# Variants of a minibinder against a DUF2845 protein

The target is a DUF2845 domain-containing protein from Oscillatoriales.

Target sequence: MISWLTFNEGFSRFQISKILLTVFAWSWGLPVFAQGQVLITPNFRIEIERLCPQGVVVCDHIRYVGTDRKTGSSINLMGRSHHTTGADGVTPSRFLGYVFENGEYKYIISTEGQLRILQGETVILEEKGEWQ

Starting binder sequence: DEEIKEELIKEIKDSKRLKKEFLEAVASKDGKFQKELEYYYKQFEEKDKELQKFIKKLEKTEDVNEAEELFSKIDEIKFEQRYLIKKVKRLN

This is the structural model for those sequences.
Amino acid sequence: MISWLTFNEGFSRFQISKILLTVFAWSWGLPVFAQGQVLITPNFRIEIERLCPQGVVVCDHIRYVGTDRKTGSSINLMGRSHHTTGADGVTPSRFLGYVFENGEYKYIISTEGQLRILQGETVILEEKGEWQ
Amino acid sequence: DEEIKEELIKEIKDSKRLKKEFLEAVASKDGKFQKELEYYYKQFEEKDKELQKFIKKLEKTEDVNEAEELFSKIDEIKFEQRYLIKKVKRLN
């Protein structure tokens, strides 16, 4: 089992300086309520922002920013809407939430607010959060 | 077919329920939030227009794969609308 500290080593590979610049832009005057969706889990604050043009519903350019609530360390990932597949095995059928891939890791966020991180096929973290 | 028709009826009913719930949430909020409420209303209205567009397409489709894709799009819009309702209800 990967310990919490070992898990955080993966997060430390991402640049914290990008987060500081983003926070500064926030304080400059952007409307707070235009920030997308926020999920709070016991250990993380997760921001999800759709980057597709206005009017695009099924989006494959979705940004994930996950911040460790104890350390302030953050990662940025790109992902897409997560769906079941239809009878043909290809066509999206039901919306499940979001999925983000980072090498062998897969971050899955459900519409009910569950964060699940897989390494390969193995669930290495599972936390229930609350949509803000 | 019969399963698609049943789901279509559910989606029409859900769209009306979500709009009613949103408008009730807006009506319950103090006027000091007018700017925020106008922003959320605009966002909700845009989503409702797209939702109705996909429902119309669903009414006309006979292709199972097209119907499934439309259901997926409708699901995603409904999630966005539920999130907007939550944002309005949490205004303090």

All the structures and binding outcomes we discuss are computed predictions, and none has been measured.

1. We begin with three swaps in the binder: Tyr39 to Lys, Glu46 to Lys and Phe79 to Leu. Against the starting design, our baseline, they are predicted to be severely damaging. On helix 2, Tyr39 normally rests against target Phe33 and Ala34, and Glu46 hydrogen-bonds to target Gln54. On helix 3, Phe79 sits among target Phe95, Tyr98, Thr111 and Trp131. The variant cannot be placed reliably on the target, so lost aromatic contact is only a plausible explanation. We keep the baseline.

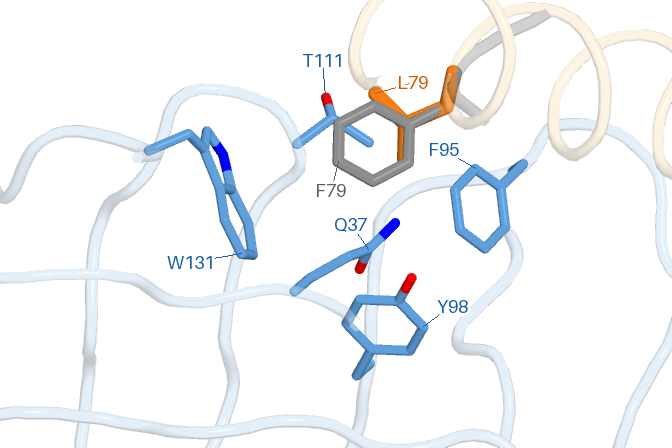
Phe79 to Leu is laid onto the baseline pose, with the old side chain gray, the new one orange, and target Gln37, Phe95, Tyr98, Thr111 and Trp131 blue. Here and below, any dashes link polar atoms that lie close in one sampled model; the text counts only contacts that most of the models share.

2. Next come Ile77 to Leu and Phe79 to Met, both on helix 3. The pair is expected to reduce affinity sharply, and we set it aside. In the baseline, Ile77 touches target Val57, but the variant's position is too uncertain to assign new contacts. A flexible methionine may be a poor substitute for a flat ring among the target's aromatics, though we cannot separate the swaps.

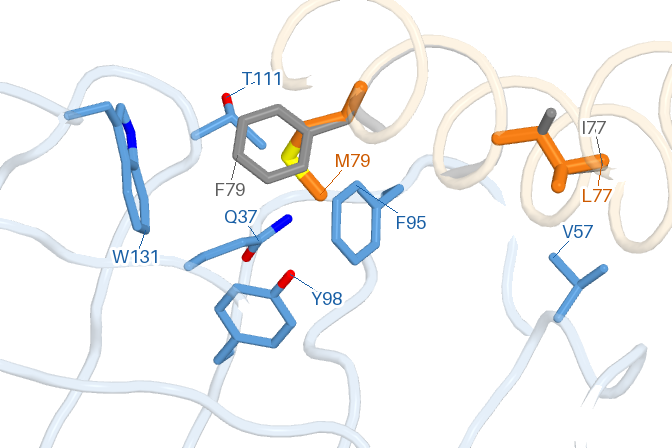
Phe79 to Met and Ile77 to Leu are laid onto the baseline pose, near target Val57, Phe95, Tyr98 and Trp131.

3. On helix 2, we swap Glu50 to Tyr, which is predicted to be beneficial. Both side chains lie against target Gly55, and binder Phe71 now also meets target Arg94. Glycine leaves its backbone accessible, and a broad ring may cover that surface better than a charged carboxylate. This variant becomes the baseline.

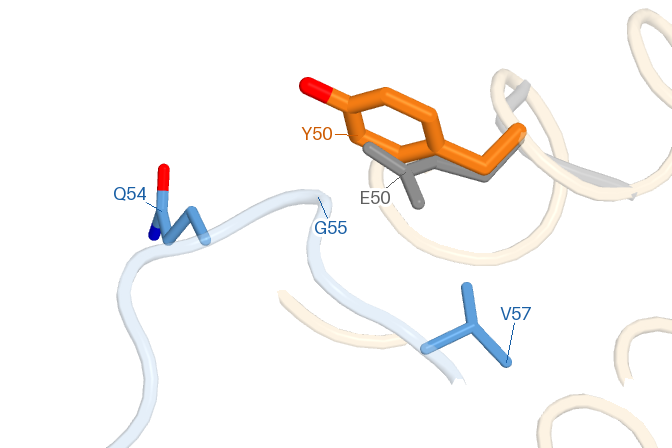
Glu50 to Tyr is shown beside target Gln54, Gly55 and Val57.

4. Now take Glu76 to Tyr, Tyr83 to Gln and Arg90 to Tyr, along helix 3. This set is predicted to be strongly deleterious and is dropped. Position 76 trades its salt bridge with target Arg50 for a hydrogen bond and loses its bond to target Ser81. Gln83 still reaches target Trp131 but gives up Gln37, Gln132 and the backbone of Val38. Tyr90 keeps target Gln132 and adds a hydrogen bond to Glu130. The binder also shifts, and helix 2 loses contact with target Gln54, Gly55 and Val57, so the cost may be spread widely.

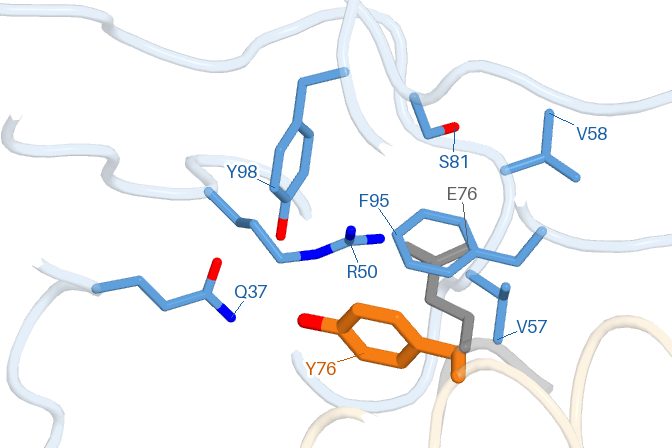
Glu76 to Tyr appears with target Arg50, Val57, Ser81 and Phe95.

5. Asp1 to Ser and Glu11 to Asn, near the binder's amino terminus, are together expected to enhance affinity. Position 1 has no lasting contact with the target in either form. On helix 1, Asn11 gives up a salt bridge to target Arg94, while elsewhere binder Asn65 settles against target Asp88. These contacts do not readily explain the gain, but that bridge appears dispensable. Both swaps enter the baseline.

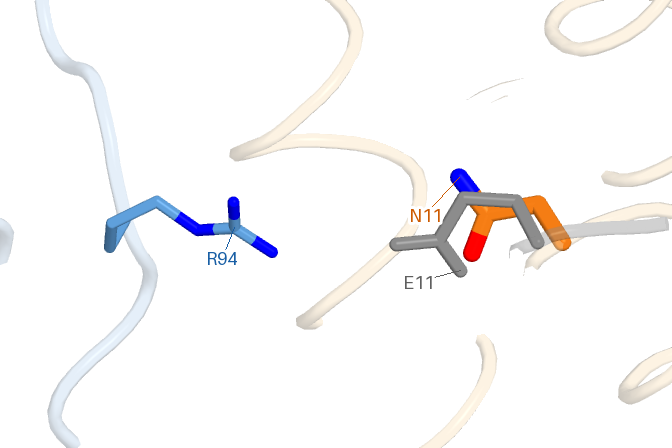
Glu11 to Asn is shown with target Arg94.

6. Lys42 to Ala, on helix 2, is predicted to be neutral. Neither side chain consistently touches the target, which fits the outcome. A new hydrogen bond from binder Glu76 to the backbone of target Val58 brings no evident advantage, and the baseline stands.

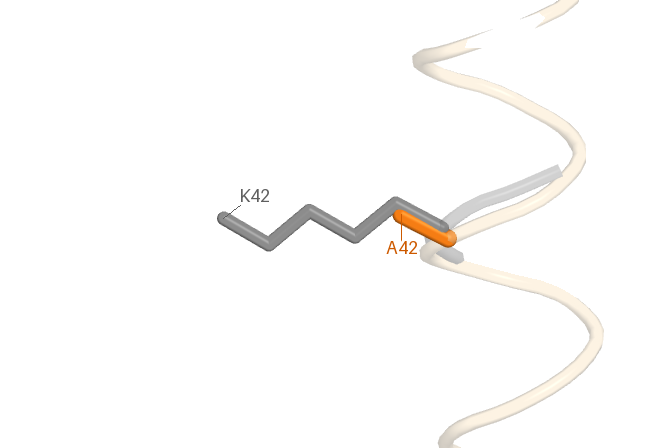
Lys42 to Ala is shown with no target residue near enough to draw.

7. We now combine Lys42 to Ala with Lys73 to Ile and Glu80 to Tyr, and the result is predicted to be advantageous. The binder repositions, bringing Ala42 against target Trp26 and Phe33. On helix 3, Ile73 keeps the lysine's contact with target Val57 and adds Gly55. Tyr80 leaves a salt bridge with target Arg50 to lie along Gln35 and Gln37 and hydrogen-bond to the backbone of Gly36. Isoleucine plausibly suits the nonpolar valine, while tyrosine offers both a flat face and a hydroxyl. Since Ala42 alone is neutral, the helix 3 swaps probably contribute, in unknown shares. All three carry forward.

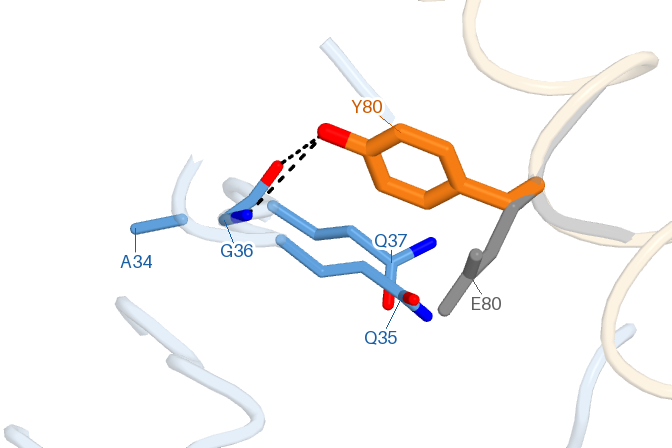
Glu80 to Tyr is shown near target Ala34, Gln35, Gly36 and Gln37, with the old binder laid onto the new pose.

8. Lys86 to Phe, late in helix 3, is expected to reduce affinity. The lysine leans on target Trp131 and forms a salt bridge with Glu130. The ring touches target Trp131 and Gln132 but cannot pair with a charge, and binder Arg90 loses its own bridge to Glu130 too. This end of the target seems to favor a positive partner, so Lys86 stays.

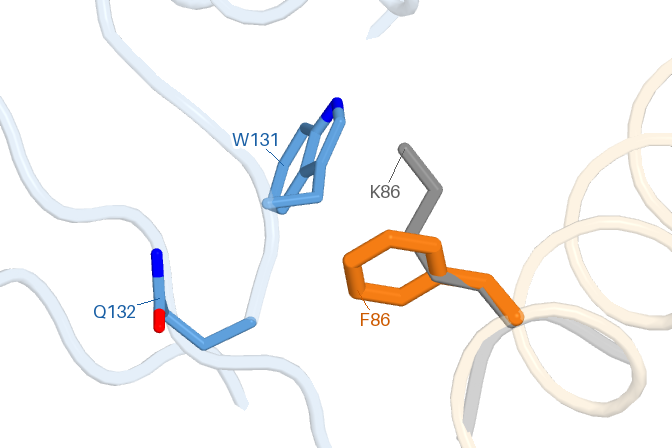
Lys86 to Phe appears beside target Trp131 and Gln132, with the old binder laid onto the new pose.

9. Swapping Tyr83 to Ser is predicted to be damaging. The tyrosine lies against target Gln37, Trp131 and Gln132 and hydrogen-bonds to the backbone of Val38, whereas serine only grazes the glutamines. The binder shifts, and its Ala42 and Gln43 leave target Phe33. A hydroxyl without the ring's reach and surface is apparently insufficient, and we retain Tyr83.

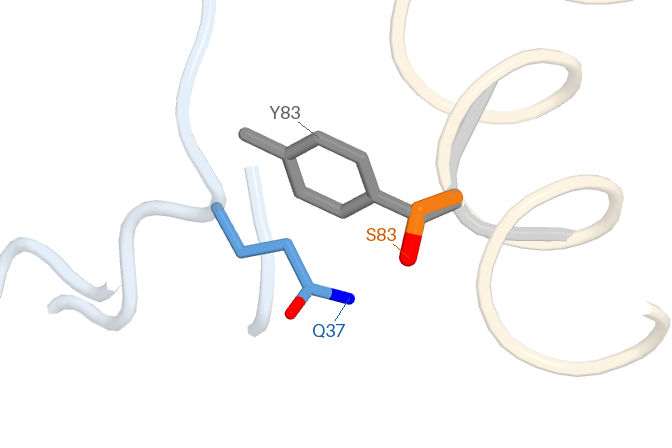
Tyr83 to Ser is shown near target Gln37, with the old binder laid onto the new pose.

10. Early in helix 3, Glu68 to Asn is predicted to be tolerated, with no gain. Glutamate touches target Gly86 and Ser93 and bonds to the backbone of Ala87. The shorter asparagine engages only Ser93, now with a hydrogen bond. One polar contact may offset another, and the baseline is unchanged.

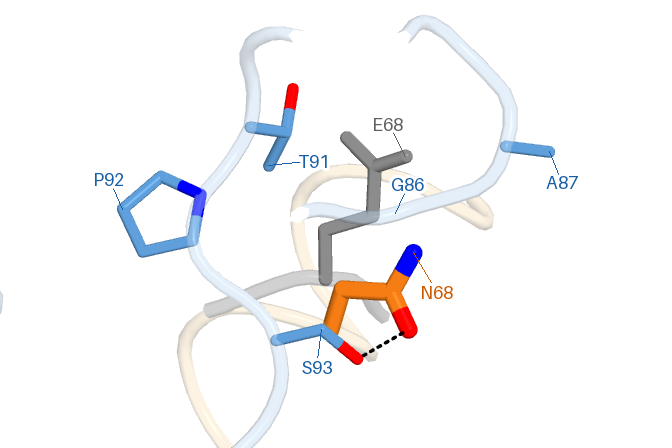
Glu68 to Asn appears with target Gly86, Ala87, Thr91, Pro92 and Ser93.

11. For Glu76 to Phe, the predicted effect is neutral. The salt bridge to target Arg50 disappears, but the ring stays against Arg50 and Phe95 and reaches Gln35, so added surface may repay the lost charge pair. This hints that a ring here is not the main problem in variant 4, although both the ring and the baseline differ. We keep Glu76.

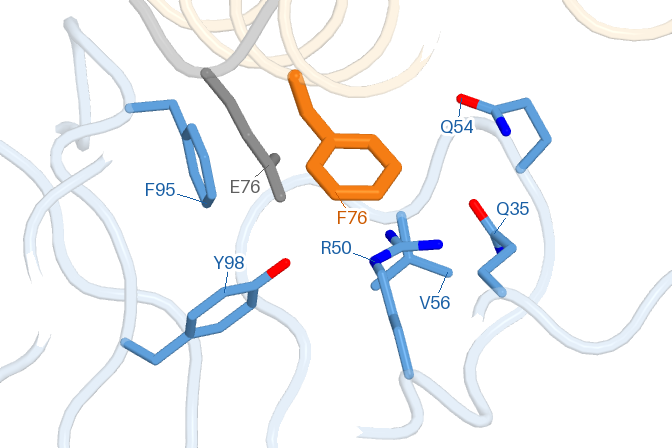
Glu76 to Phe is shown among target Gln35, Arg50, Phe95 and Tyr98.

12. Back on helix 2, Tyr50 to Lys and Phe54 to Leu are expected to reduce affinity greatly. Lys50 still touches target Gln54, as the tyrosine does in this baseline, but Leu54 loses the ring's contact with target Gly55. Binder Ala42 and Gln43 also part from target Phe33. One or both rings may help seat this helix, and both stay.

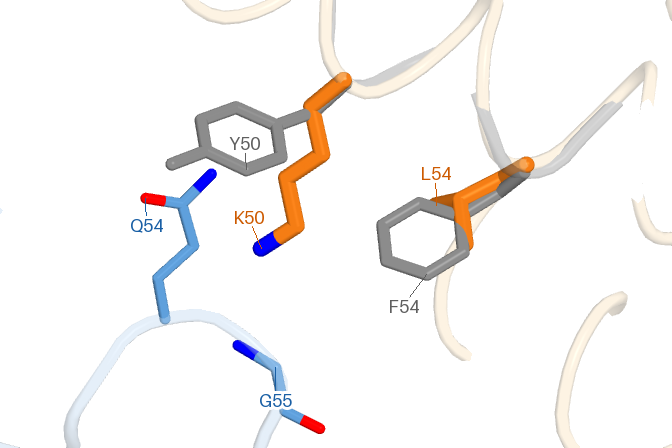
Tyr50 to Lys and Phe54 to Leu appear by target Gln54 and Gly55, with the old binder laid onto the new pose.

13. Pairing Tyr50 to Leu with Phe79 to Leu is predicted to be highly deleterious, so neither is kept. Leu50 maintains contact with target Gln54. Leu79 retains target Phe95 and Thr111 but no longer reaches Gln37, Tyr98 or Trp131. An underfilled site at 79 is a likely explanation, in keeping with variants 1 and 2, though position 50 may share the cost.

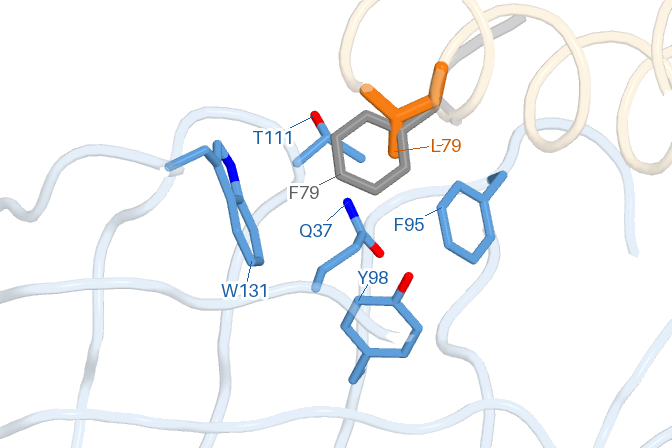
Phe79 to Leu is shown among target Gln37, Phe95, Tyr98, Thr111 and Trp131.

14. Glu69 to Leu, on helix 3, is predicted to be damaging. Leucine preserves the contacts with target Val57 and Thr91 and even adds Pro92, so its own neighbors do not explain the result. The cost may lie farther away: the binder moves, its Ala42 and Gln43 lose target Phe33, and its Lys47 loses a hydrogen bond to target Gln35. Glu69 remains.

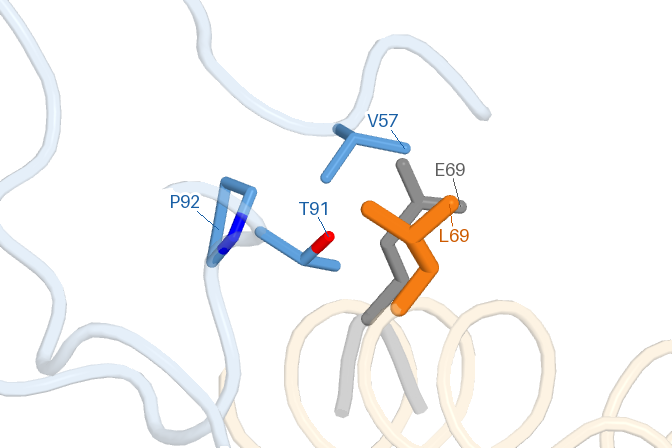
Glu69 to Leu appears beside target Val57, Thr91 and Pro92.

15. Glu38 to Phe, on helix 2, is expected to leave affinity about the same. The glutamate has no regular partner on the target, while the ring meets target Leu20 and Phe24 in a shifted pose. New hydrophobic contact need not improve a design, and we stay with the baseline.

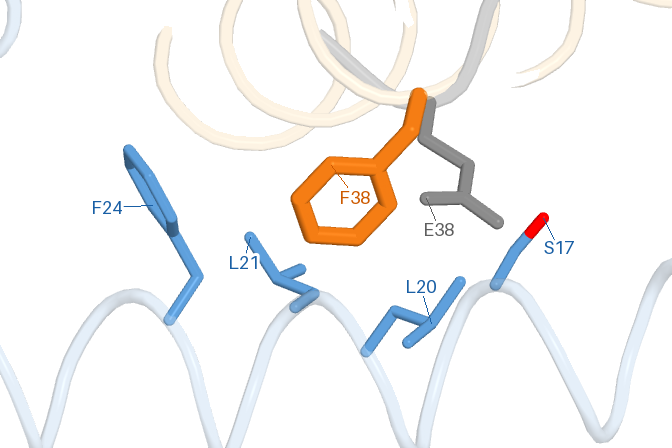
Glu38 to Phe is shown near target Ser17, Leu20, Leu21 and Phe24, with the old binder laid onto the new pose.

16. Consider Ala42 to Tyr, Gln43 to Phe and Ser72 to Tyr, which together are predicted to be severely damaging. On helix 2, Tyr42 loses target Trp26 and Phe33, and position 43 moves from target Phe33 to Ala34. On helix 3, the small Ser72 hydrogen-bonds to target His83. Tyrosine instead bonds to target Ser81 and the backbone of Val58, and spreads over Val57, His83, Pro92 and Phe95. The binder shifts, suggesting that added bulk displaces it. None of these swaps is kept.

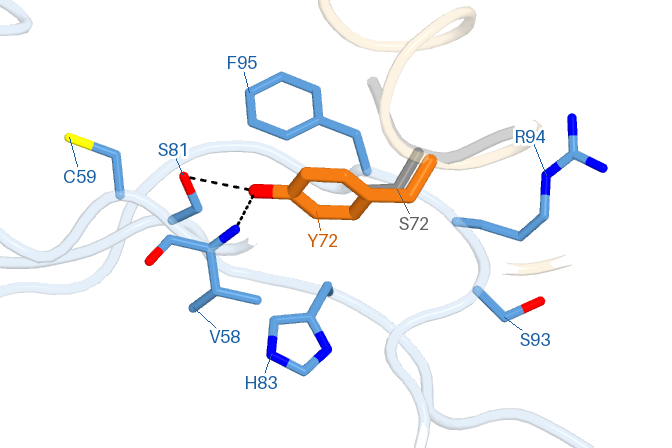
Ser72 to Tyr is shown among target Val58, Ser81, His83, Ser93 and Phe95.

17. Gln34 to His, on helix 2, is predicted to be neutral. Neither residue makes a persistent contact with the target, so there is probably little to gain or lose. The baseline holds.

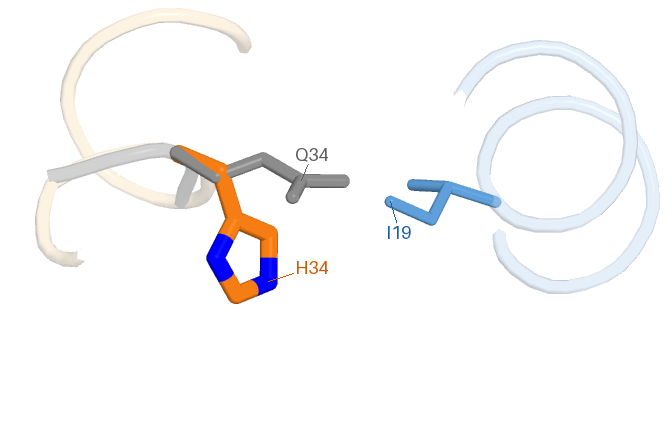
Gln34 to His appears with target Ile19, with the old binder laid onto the new pose.

18. With Glu68 to Leu, affinity is expected to be essentially unchanged. Leucine gives up target Gly86 and Ala87 and rests on Thr91 and Ser93. As in variant 10, binder Asn65 loses its hydrogen bond to target Asp88 without apparent cost. Position 68 seems not to need a charge, though we keep the glutamate.

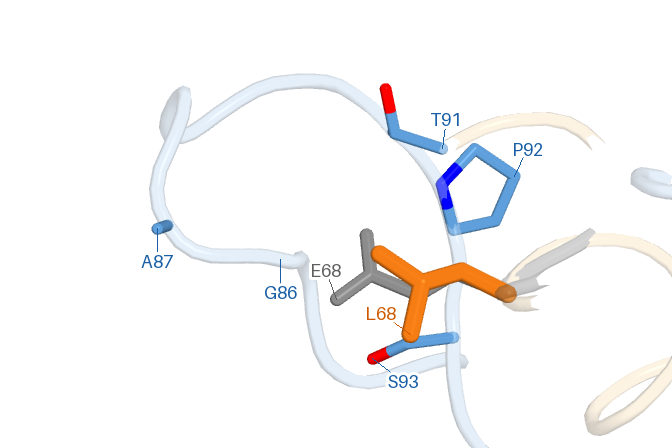
Glu68 to Leu is shown with target Gly86, Ala87, Thr91, Pro92 and Ser93.

19. Gln43 to Phe and Ser72 to Val are predicted to be tolerated, without improving on the baseline. Phe43 leaves target Phe33 and only brushes Ala34, and binder Tyr39 and Ala42 lose Phe33 as well. Val72 trades hydrogen bonds to target His83 and Ser93 for close contact with Val57 and the stretch from Pro92 to Phe95, which may compensate. This points toward one or both tyrosines as the trouble in variant 16. Neither swap carries forward.

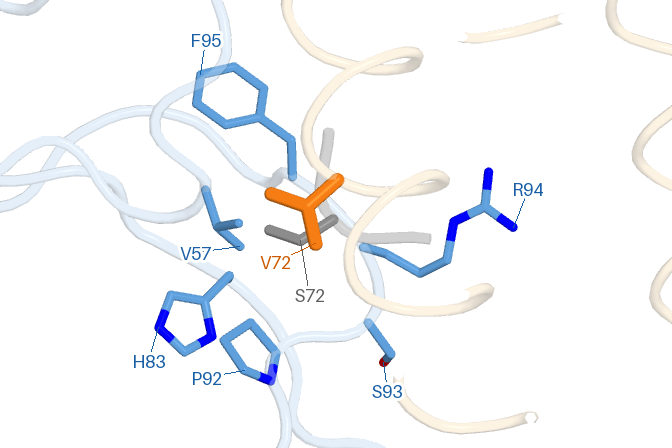
Ser72 to Val appears among target Val57, His83, Pro92, Ser93, Arg94 and Phe95.

The best design overall is variant 7, which is predicted to bind far better than the start. It carries Asp1 to Ser, Glu11 to Asn, Lys42 to Ala, Glu50 to Tyr, Lys73 to Ile and Glu80 to Tyr, and its interface is modelled with confidence.

Final binder sequence: SEEIKEELIKNIKDSKRLKKEFLEAVASKDGKFQKELEYYYAQFEEKDKYLQKFIKKLEKTEDVNEAEELFSIIDEIKFYQRYLIKKVKRLN

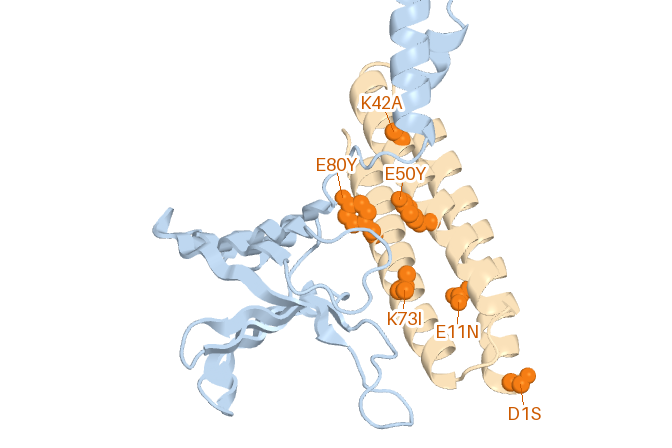
The whole final complex is shown with the target pale blue, the binder pale orange and the side chains that differ from the start as orange spheres.

So what does this target want from a binder? The predictions favor an interface carried by helix 3, with Phe79 among target Phe95, Tyr98 and Trp131, and Tyr83 reaching the backbone of target Val38. They favor complementary charges on either side: binder Lys86 and Arg90 pair with target Glu130, while binder Glu7 and Asp75, neither of them varied, pair with target Arg94. Nonpolar Ile73 and aromatic Tyr80 are favored as a set with Ala42. On helix 2, the preference is for rings at 50 and 54 against target Gln54 and Gly55, with the more direct evidence for Tyr50.

The predictions leave latitude at binder positions 34, 38, 68 and 76, and accept a small serine or valine at 72. They disfavor shrinking Tyr83 to serine, or replacing Lys86 or Glu69 with the hydrophobic residues tried. They also weigh against replacing Phe79 or putting tyrosines at 42 and 72, although those swaps appear only in combinations. Above all, they favor preserving the aromatic contacts and the binder's overall fit over simply adding hydrophobic surface.